# Mutating a minibinder against a bacterial nuclease domain

Our target is a bacterial protein containing a PD-(D/E)XK nuclease domain, and the sequence here may cover just one domain of it. The site is a largely helical surface with adjoining loops, where hydrophobic side chains lie among charged ones.

Target sequence: MTPRNTRTGEVMERMVLPALQMGGYTVTRQKTIGTRFGVSKHNVDTFAIDHFGRPYLISLKWQQVSGTAEQKIPFEVVCLADAMMRNEEFFKAYLVLGGEGWRFKEFYLSGGLNTFLINADLVSIVSLERFVELANQGRL

We begin with this 75-residue minibinder: GDDDEEDALVRILREIRRWVENQARKDRRRADDRRDDSGDDRDAADWYRRISRNFKVVPDSDDDYDLDDHGRRDS

A model of the two together, with the target as the first chain:
């Protein structure tokens, strides 16, 4: 039997990391960036550094059908924003939405969470397709 | 229409904030039980409390029942 694969992990390796590498970013997978969350740490899926040495926090969430993961989007935004506020070294944070299952996808992409979450403007929420385009061009 | 979707989103945000606040209390209680895990539970509780304050949504009307006059020394 093949090892257990997640759709998020497959998308990260097949689409996100190659785009970042093409755009000239140096990438590190699965970076711990926070304190414990109950019994685990807050990790981002990818930590990227551009040609100027500026670090980027990149989280990818994938959901193909609407379901139990919707709460993860506002929660991850708050966590990324907190990391940005407490660590001046982090230049930008991206939350990348993949799949068609996010009930509030258009609201997230339009910046709607900014009215409900403090400092959410520090987190750029983008579709997977848009992120890959920006990363490929080195324009994050 | 659009009001119904925003109401659903606000409920989700309130649920997340409440859950985060409960995690902070849970980790604080473990730290107080003198498990002495090098302060990890206290650090986790502080992080959750900080995170909860980043939600602008407020609890709904049940605030009126908790804070009226019961158990308060305040004038």
């Amino acid at each position: 039997m093949t090892p257990r694969n997640t759709r998020t992990g497959e998308v990260m390796e097949r689409m996100v990391l190659p785009a970042l590498q093409m755009g000239g970013y140096t990438v590190t997978r699965q970076k711990t960036i926070g304190t414990r969350f109950g019994v685990s740490k807050h990790n981002v899926d990818t930590f990227a550094i551009d040609h100027f040495g500026r670090p980027y926090l990149i989280s990818l969430k994938w959901q193909q059908v609407s379901g139990t993961a919707e709460q993860k989007i506002p929660f991850e935004v708050v966590c990324l924003a907190d990391a940005m506020m407490r660590n001046e070294e982090f230049f930008k944070a991206y939350l990348v939405l993949g799949g068609e299952g996010w009930r509030f996808k258009e609201f997230y992409l339009s910046g709607g969470l900014n009215t409900f979450l403090i400092n959410a403007d520090l987190v750029s929420i983008v579709s997977l397709e848009r992120f890959v385009e920006l990363a490929n061009q080195g324009r994050l | 229409g659009d009001d119904d979707e925003e109401d659903a989103l606000v409920r989700i945000l309130r649920e997340i904030r409440r859950w985060v606040e409960n995690q902070a209390r849970k980790d604080r209680r473990r730290a107080d039980d003198r498990r002495d895990d090098s302060g990890d539970d206290r650090d986790a509780a502080d992080w959750y409390r900080r995170i909860s304050r980043n939600f602008k949504v407020v609890p709904d009307s049940d605030d009126d029942y908790d804070l009226d006059d019961h158990g308060r020394r305040d004038s």

The binder's first helix lies along target P74, F75, F104 and F116. Its second helix meets target F37, V78, C79 and D82, and the following loop runs beside target T115 to I118.

Every structure and binding change we discuss is a computer prediction, with nothing measured at the bench. Each variant is made from, and compared with, the best design so far, which we call the current lead.

## R73L

We start with R73L, and the variant ranks better. Position 73 lies in the binder's C-terminal loop, where neither arginine nor leucine holds a steady contact with the target. Elsewhere, binder I12 gains a contact with target Q71, so the benefit may be indirect. We carry R73L forward.

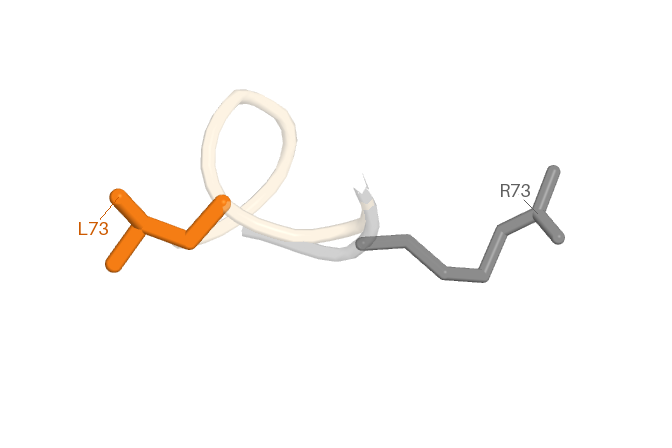
R73L, with the old side chain in gray and the new in orange; target residues, blue in these close-ups, are too distant to appear here. The close-ups each come from a single predicted structure, whose polar contacts are dashed; only those that persist from model to model count as bonds in the text.

## D43M

With D43M, predicted affinity decreases sharply. This aspartate in the second helix has no consistent target partner, yet with methionine the binder can no longer be placed with confidence. The contacts don't explain the loss, and we keep D43.

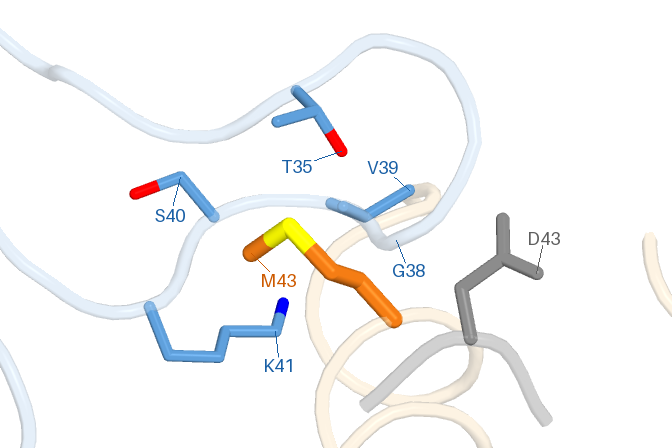
D43M, overlaid on the earlier pose, near target T35, V39, S40 and K41.

## D40G and R50Y

D40G and R50Y together rank far worse. Both sit in the second helix. Binder D40 makes no steady contact, while R50 forms a salt bridge with target D82 and lies against the like-charged R86. The variant has no reliable binding geometry. Tyrosine cannot keep that salt bridge, and glycine tends to loosen helices, so either could be responsible. Neither is kept.

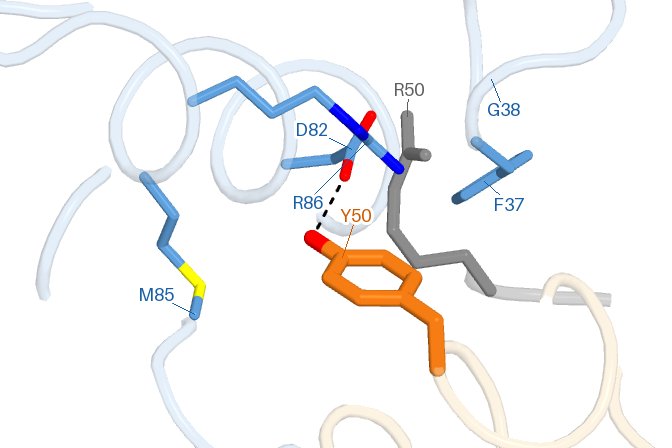
R50Y, with target F37, D82, M85 and R86.

## E6L

For E6L, the predicted effect is positive. Early in the first helix, the glutamate rests against target F116, and so does the leucine. The partner is unchanged, but a nonpolar side chain probably suits that aromatic ring better than a charged one. E6L joins the current lead.

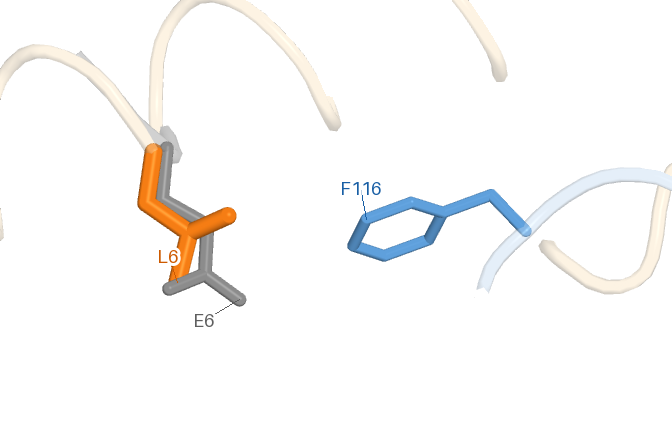
E6L beside target F116.

## I16M and R53G

Pairing I16M with R53G has a strongly negative predicted effect. I16, in the first helix, fits against target Q71, P74 and F75, whereas R53, in the second, only grazes target I118. With both mutated, the binder's placement becomes uncertain. Flexible methionine may fit less well, or glycine may weaken the helix; we cannot separate the two. The current lead stands.

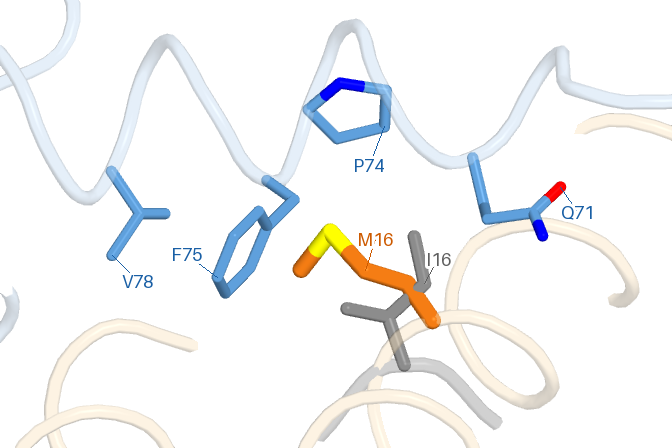
I16M among target Q71, P74, F75 and V78.

## D74L

The D74L variant ranks worse. Neither side chain steadily engages the target from this spot in the C-terminal loop, so the contacts offer no explanation. Notice that leucine helps at the neighbouring position, yet the benefit doesn't transfer. D74 stays.

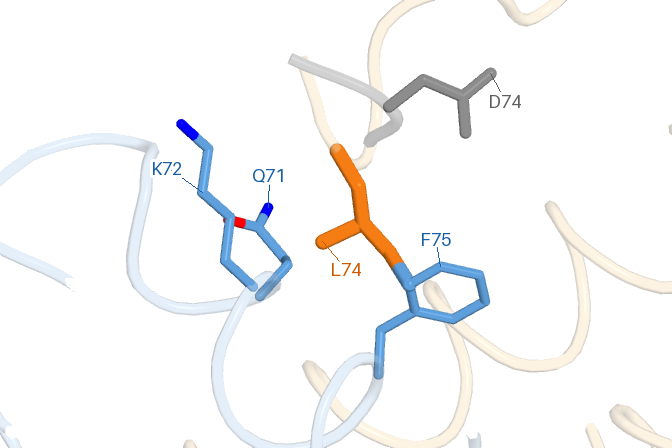
D74L, with the old binder overlaid on the new pose, near target Q71, K72 and F75.

## N54E

N54E brings a large decrease in predicted affinity. At the end of the second helix, N54 touches target I118 and shares a backbone hydrogen bond with it. The glutamate variant yields no dependable complex. Glutamate could make the same backbone bond, so the side chain is the likelier problem, perhaps because it puts negative charge near target D82. We drop it.

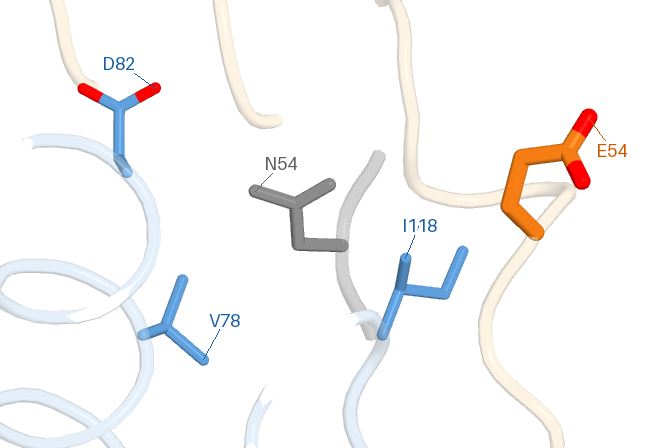
N54E, overlaid on the earlier pose, with target V78, D82 and I118.

## A8S

With A8S, the ranking is about the same. The alanine, in the first helix, just brushes target R103 and F104, and serine adds a hydrogen bond to R103. Such a bond may gain little when water can satisfy the same groups. We stay with alanine.

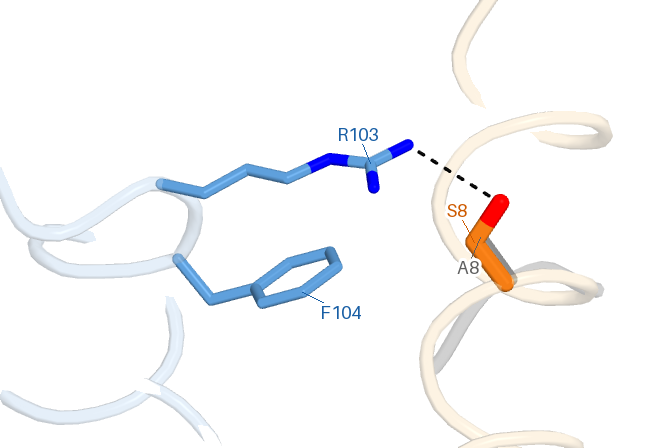
A8S next to target R103 and F104.

## V10I and W47A

Next come V10I and W47A, and the pair ranks far worse. In the current lead, V10 on the first helix contacts target F116, and W47 on the second contacts target C79. The variant has no convincing fit. Removing an indole ring is a bigger change than adding one carbon, which makes W47A the natural suspect, though this pair cannot prove it. We take neither.

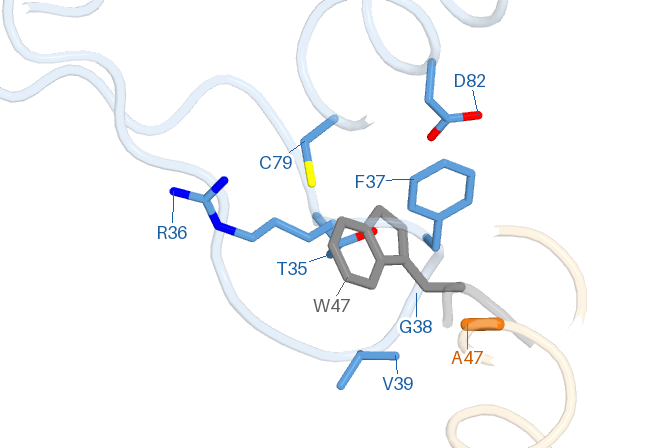
W47A, with target T35, R36, F37, C79 and D82.

## I51T and L73E

Predicted affinity falls steeply with I51T and L73E. I51, in the second helix, sits against target V78 and D82, while L73 in the tail has no regular partner. How the variant docks is unclear. Both mutations replace a hydrophobic residue with a polar or charged one, and one removes the leucine that helped earlier, so both may contribute. The current lead is unchanged.

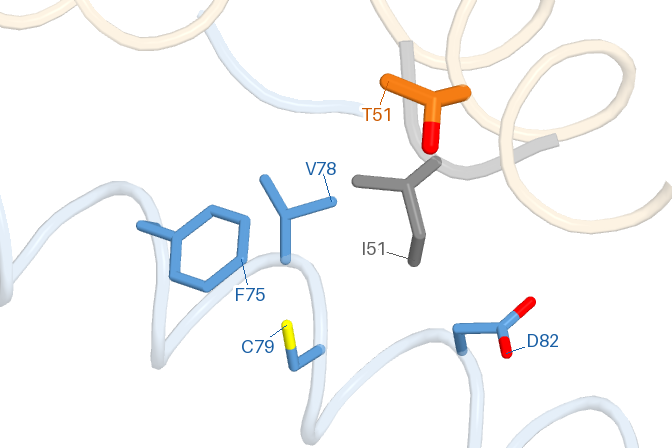
I51T, overlaid on the earlier pose, with target F75, V78, C79 and D82.

## W47A

Taken alone, W47A ranks far worse. The tryptophan that meets target C79 is gone, and again the binder has no trustworthy position. This mutation is therefore enough to account for the result with V10I, whose own effect remains unknown. Alanine is probably much too small to cover the surface beneath the ring. We retain W47.

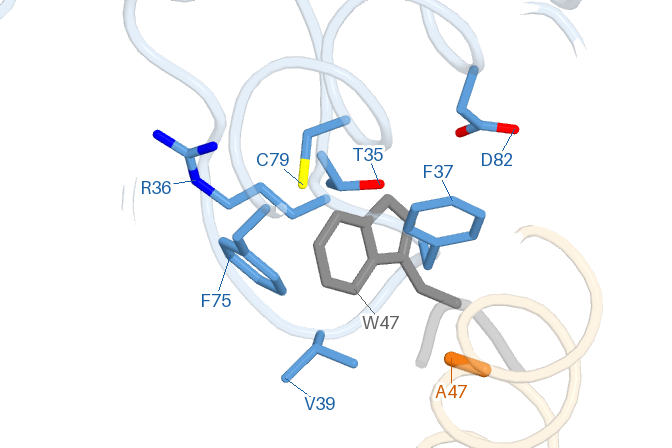
W47A, with target T35, F37, F75, C79 and D82.

## E5D

The predicted effect of E5D is neutral. Near the start of the first helix, both acids form a salt bridge with target R103, and aspartate also touches F104. The charge may matter more here than the length of the side chain. The current lead keeps E5.

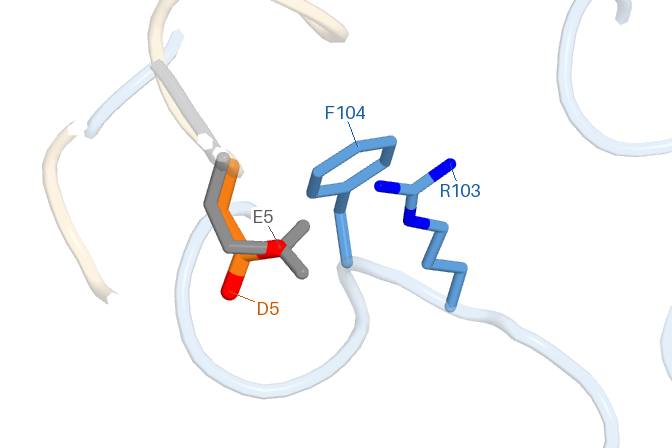
E5D facing target R103 and F104.

## I51V

For I51V, the predicted effect is strongly negative. Isoleucine contacts target V78 and D82, and with valine the modelled complex loses its certainty. Valine is still hydrophobic and branched, just one carbon smaller, so this position seems to need isoleucine's reach. That would also fit the earlier threonine variant. I51 remains.

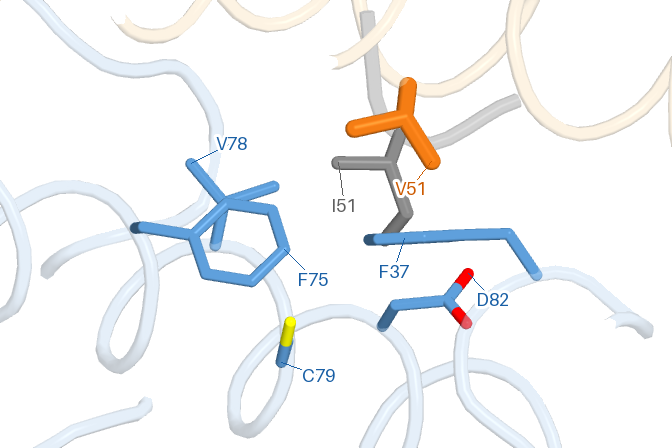
I51V among target F37, F75, V78, C79 and D82.

## S75Q

S75Q leaves predicted affinity essentially unchanged. This is the binder's last residue, and neither serine nor glutamine settles against the target. One polar side chain presumably serves as well as another in solvent. We leave S75 in place.

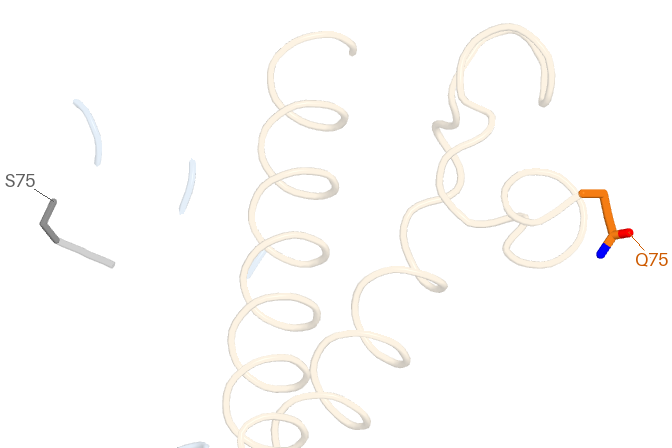
S75Q, with the old binder overlaid on the new pose and no target residue near enough to draw.

## I51R

The I51R variant ranks far worse. In place of isoleucine's contacts with target V78 and D82, we get no credible docking. You might expect arginine to pair with D82, but a long, charged side chain probably fits poorly beside V78. Together with valine, this suggests that position 51 needs a close match in shape. We keep isoleucine.

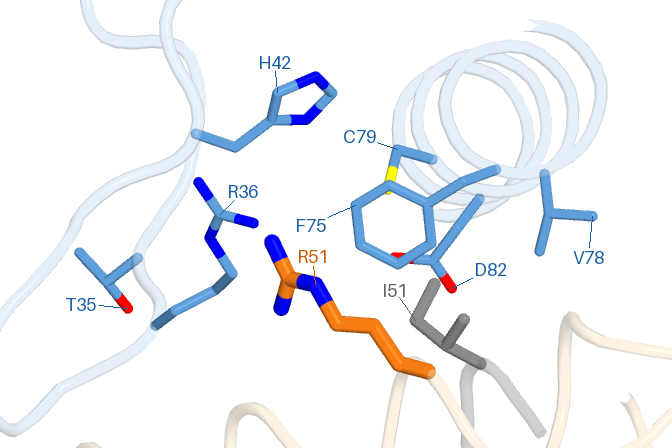
I51R, overlaid on the earlier pose, with target residues including F75, V78, C79 and D82.

## I12M

With I12M, predicted affinity increases. From the first helix, isoleucine touches target Q71 and F104; methionine keeps both and also reaches E70 and P74. Its longer, unbranched chain seems to follow this surface more fully. Elsewhere, binder W47 picks up target F37, and binder D74 picks up target F75. This becomes the current lead.

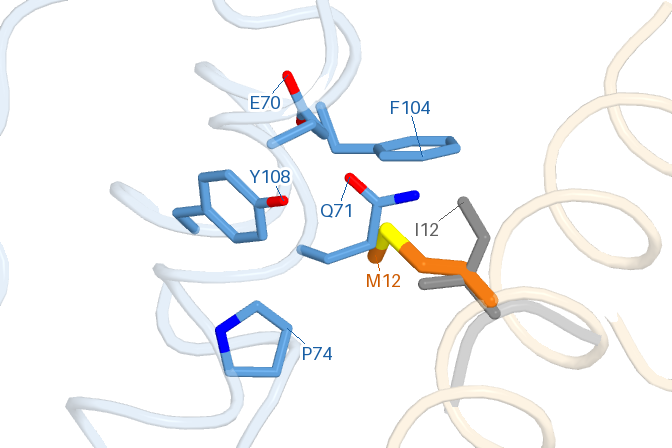
I12M among target E70, Q71, P74, F104 and Y108.

## D27Y and N54Y

Combining D27Y and N54Y gives a variant that ranks better. In the first helix, D27 has no lasting contact, whereas Y27 reaches target V39. In the second, Y54 preserves asparagine's contacts with target V78 and I118, including the backbone hydrogen bond to I118. It also lies against target A81 and D82 and hydrogen-bonds to D82, which binder R50 now contacts too.

Tyrosine offers a broad ring and a hydrogen-bond donor, plausibly a better match for D82 than the glutamate we saw earlier. Still, neither mutation is tested alone, so the credit belongs to the pair. Both go forward.

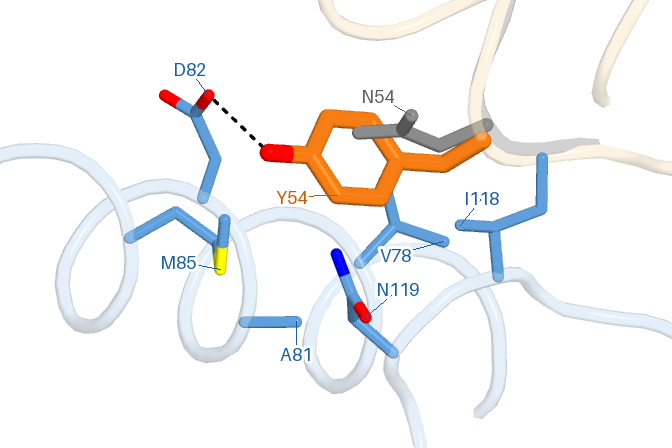
N54Y, with target V78, A81, D82, M85 and I118.

## I16L and K56R

I16L with K56R ranks about level with the current lead. In the first helix, leucine keeps isoleucine's contacts with target Q71, P74 and F75. In the loop, arginine retains the backbone bond to target F116 and the contacts with F116 and I118, but loses lysine's hydrogen bond and packing with T115. Binder A8 gains target F104, while binder Y54 stops packing against I118. These changes may be minor or may cancel, and neither mutation is adopted.

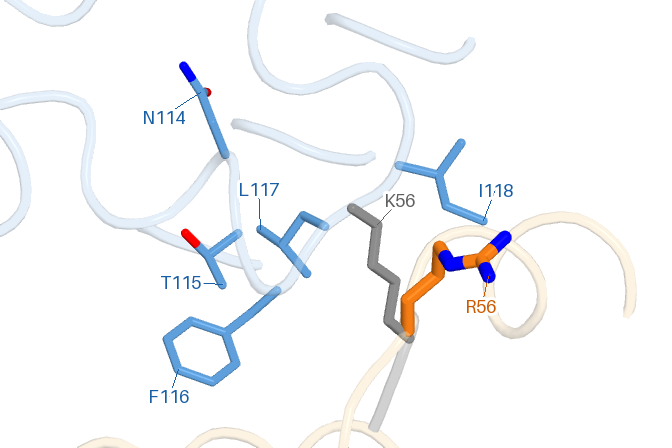
K56R alongside target N114, T115, F116, L117 and I118.

## The design with E6L, I12M, D27Y, N54Y and R73L

The best design overall carries these five mutations and ranks far better than the start, with a confidently predicted interface.

Final sequence: GDDDELDALVRMLREIRRWVENQARKYRRRADDRRDDSGDDRDAADWYRRISRYFKVVPDSDDDYDLDDHGRLDS

In this complex, binder D43 contacts target F37, and binder L73 contacts target Q71 and F75. Binder D74 also touches F75 and makes a backbone hydrogen bond to target R36. These contacts may hint at why those positions matter, although they are not steady when the mutations are tried.

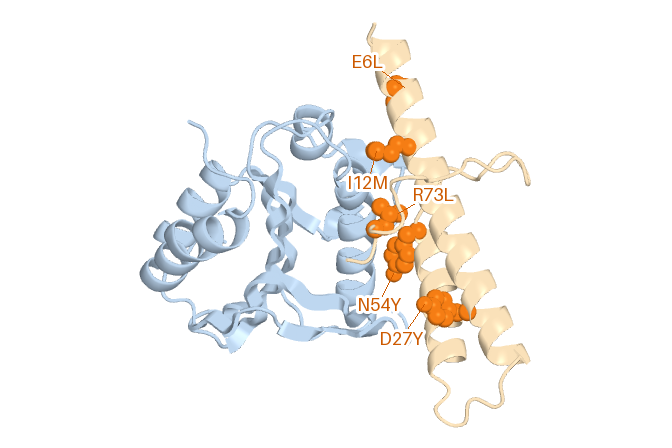
The final complex, with the target in pale blue, the binder in pale orange and the side chains that differ from the start as orange spheres.

## What this target wants from a binder

The predictions favor a hydrophobic face on the binder's first helix: leucine at 6 against target F116, methionine at 12 reaching target E70, Q71, P74 and F104, and a branched aliphatic residue at 16. Binder L9, V10, L13, W19 and V20 complete that face, though none is tested alone. At its edge, either acid at position 5 pairs with target R103.

On the second helix, they favor a large ring, tryptophan, at 47 and isoleucine at 51, covering target V78, C79 and D82, with binder R50 supplying a salt bridge. Tyrosines at 27 and 54 are favored as a pair. Binder positions 54 and 56 hold the target's I118 and F116 through backbone hydrogen bonds.

They disfavor shrinking W47, putting a smaller or charged residue at 51, and placing glutamate at 54. Both variants with a new glycine in a helix rank far worse, though each carries a second mutation. Finally, positions with no obvious partner still deserve care: the predictions prefer leucine at 73, but aspartate over the hydrophobic replacements tried at 43 and 74.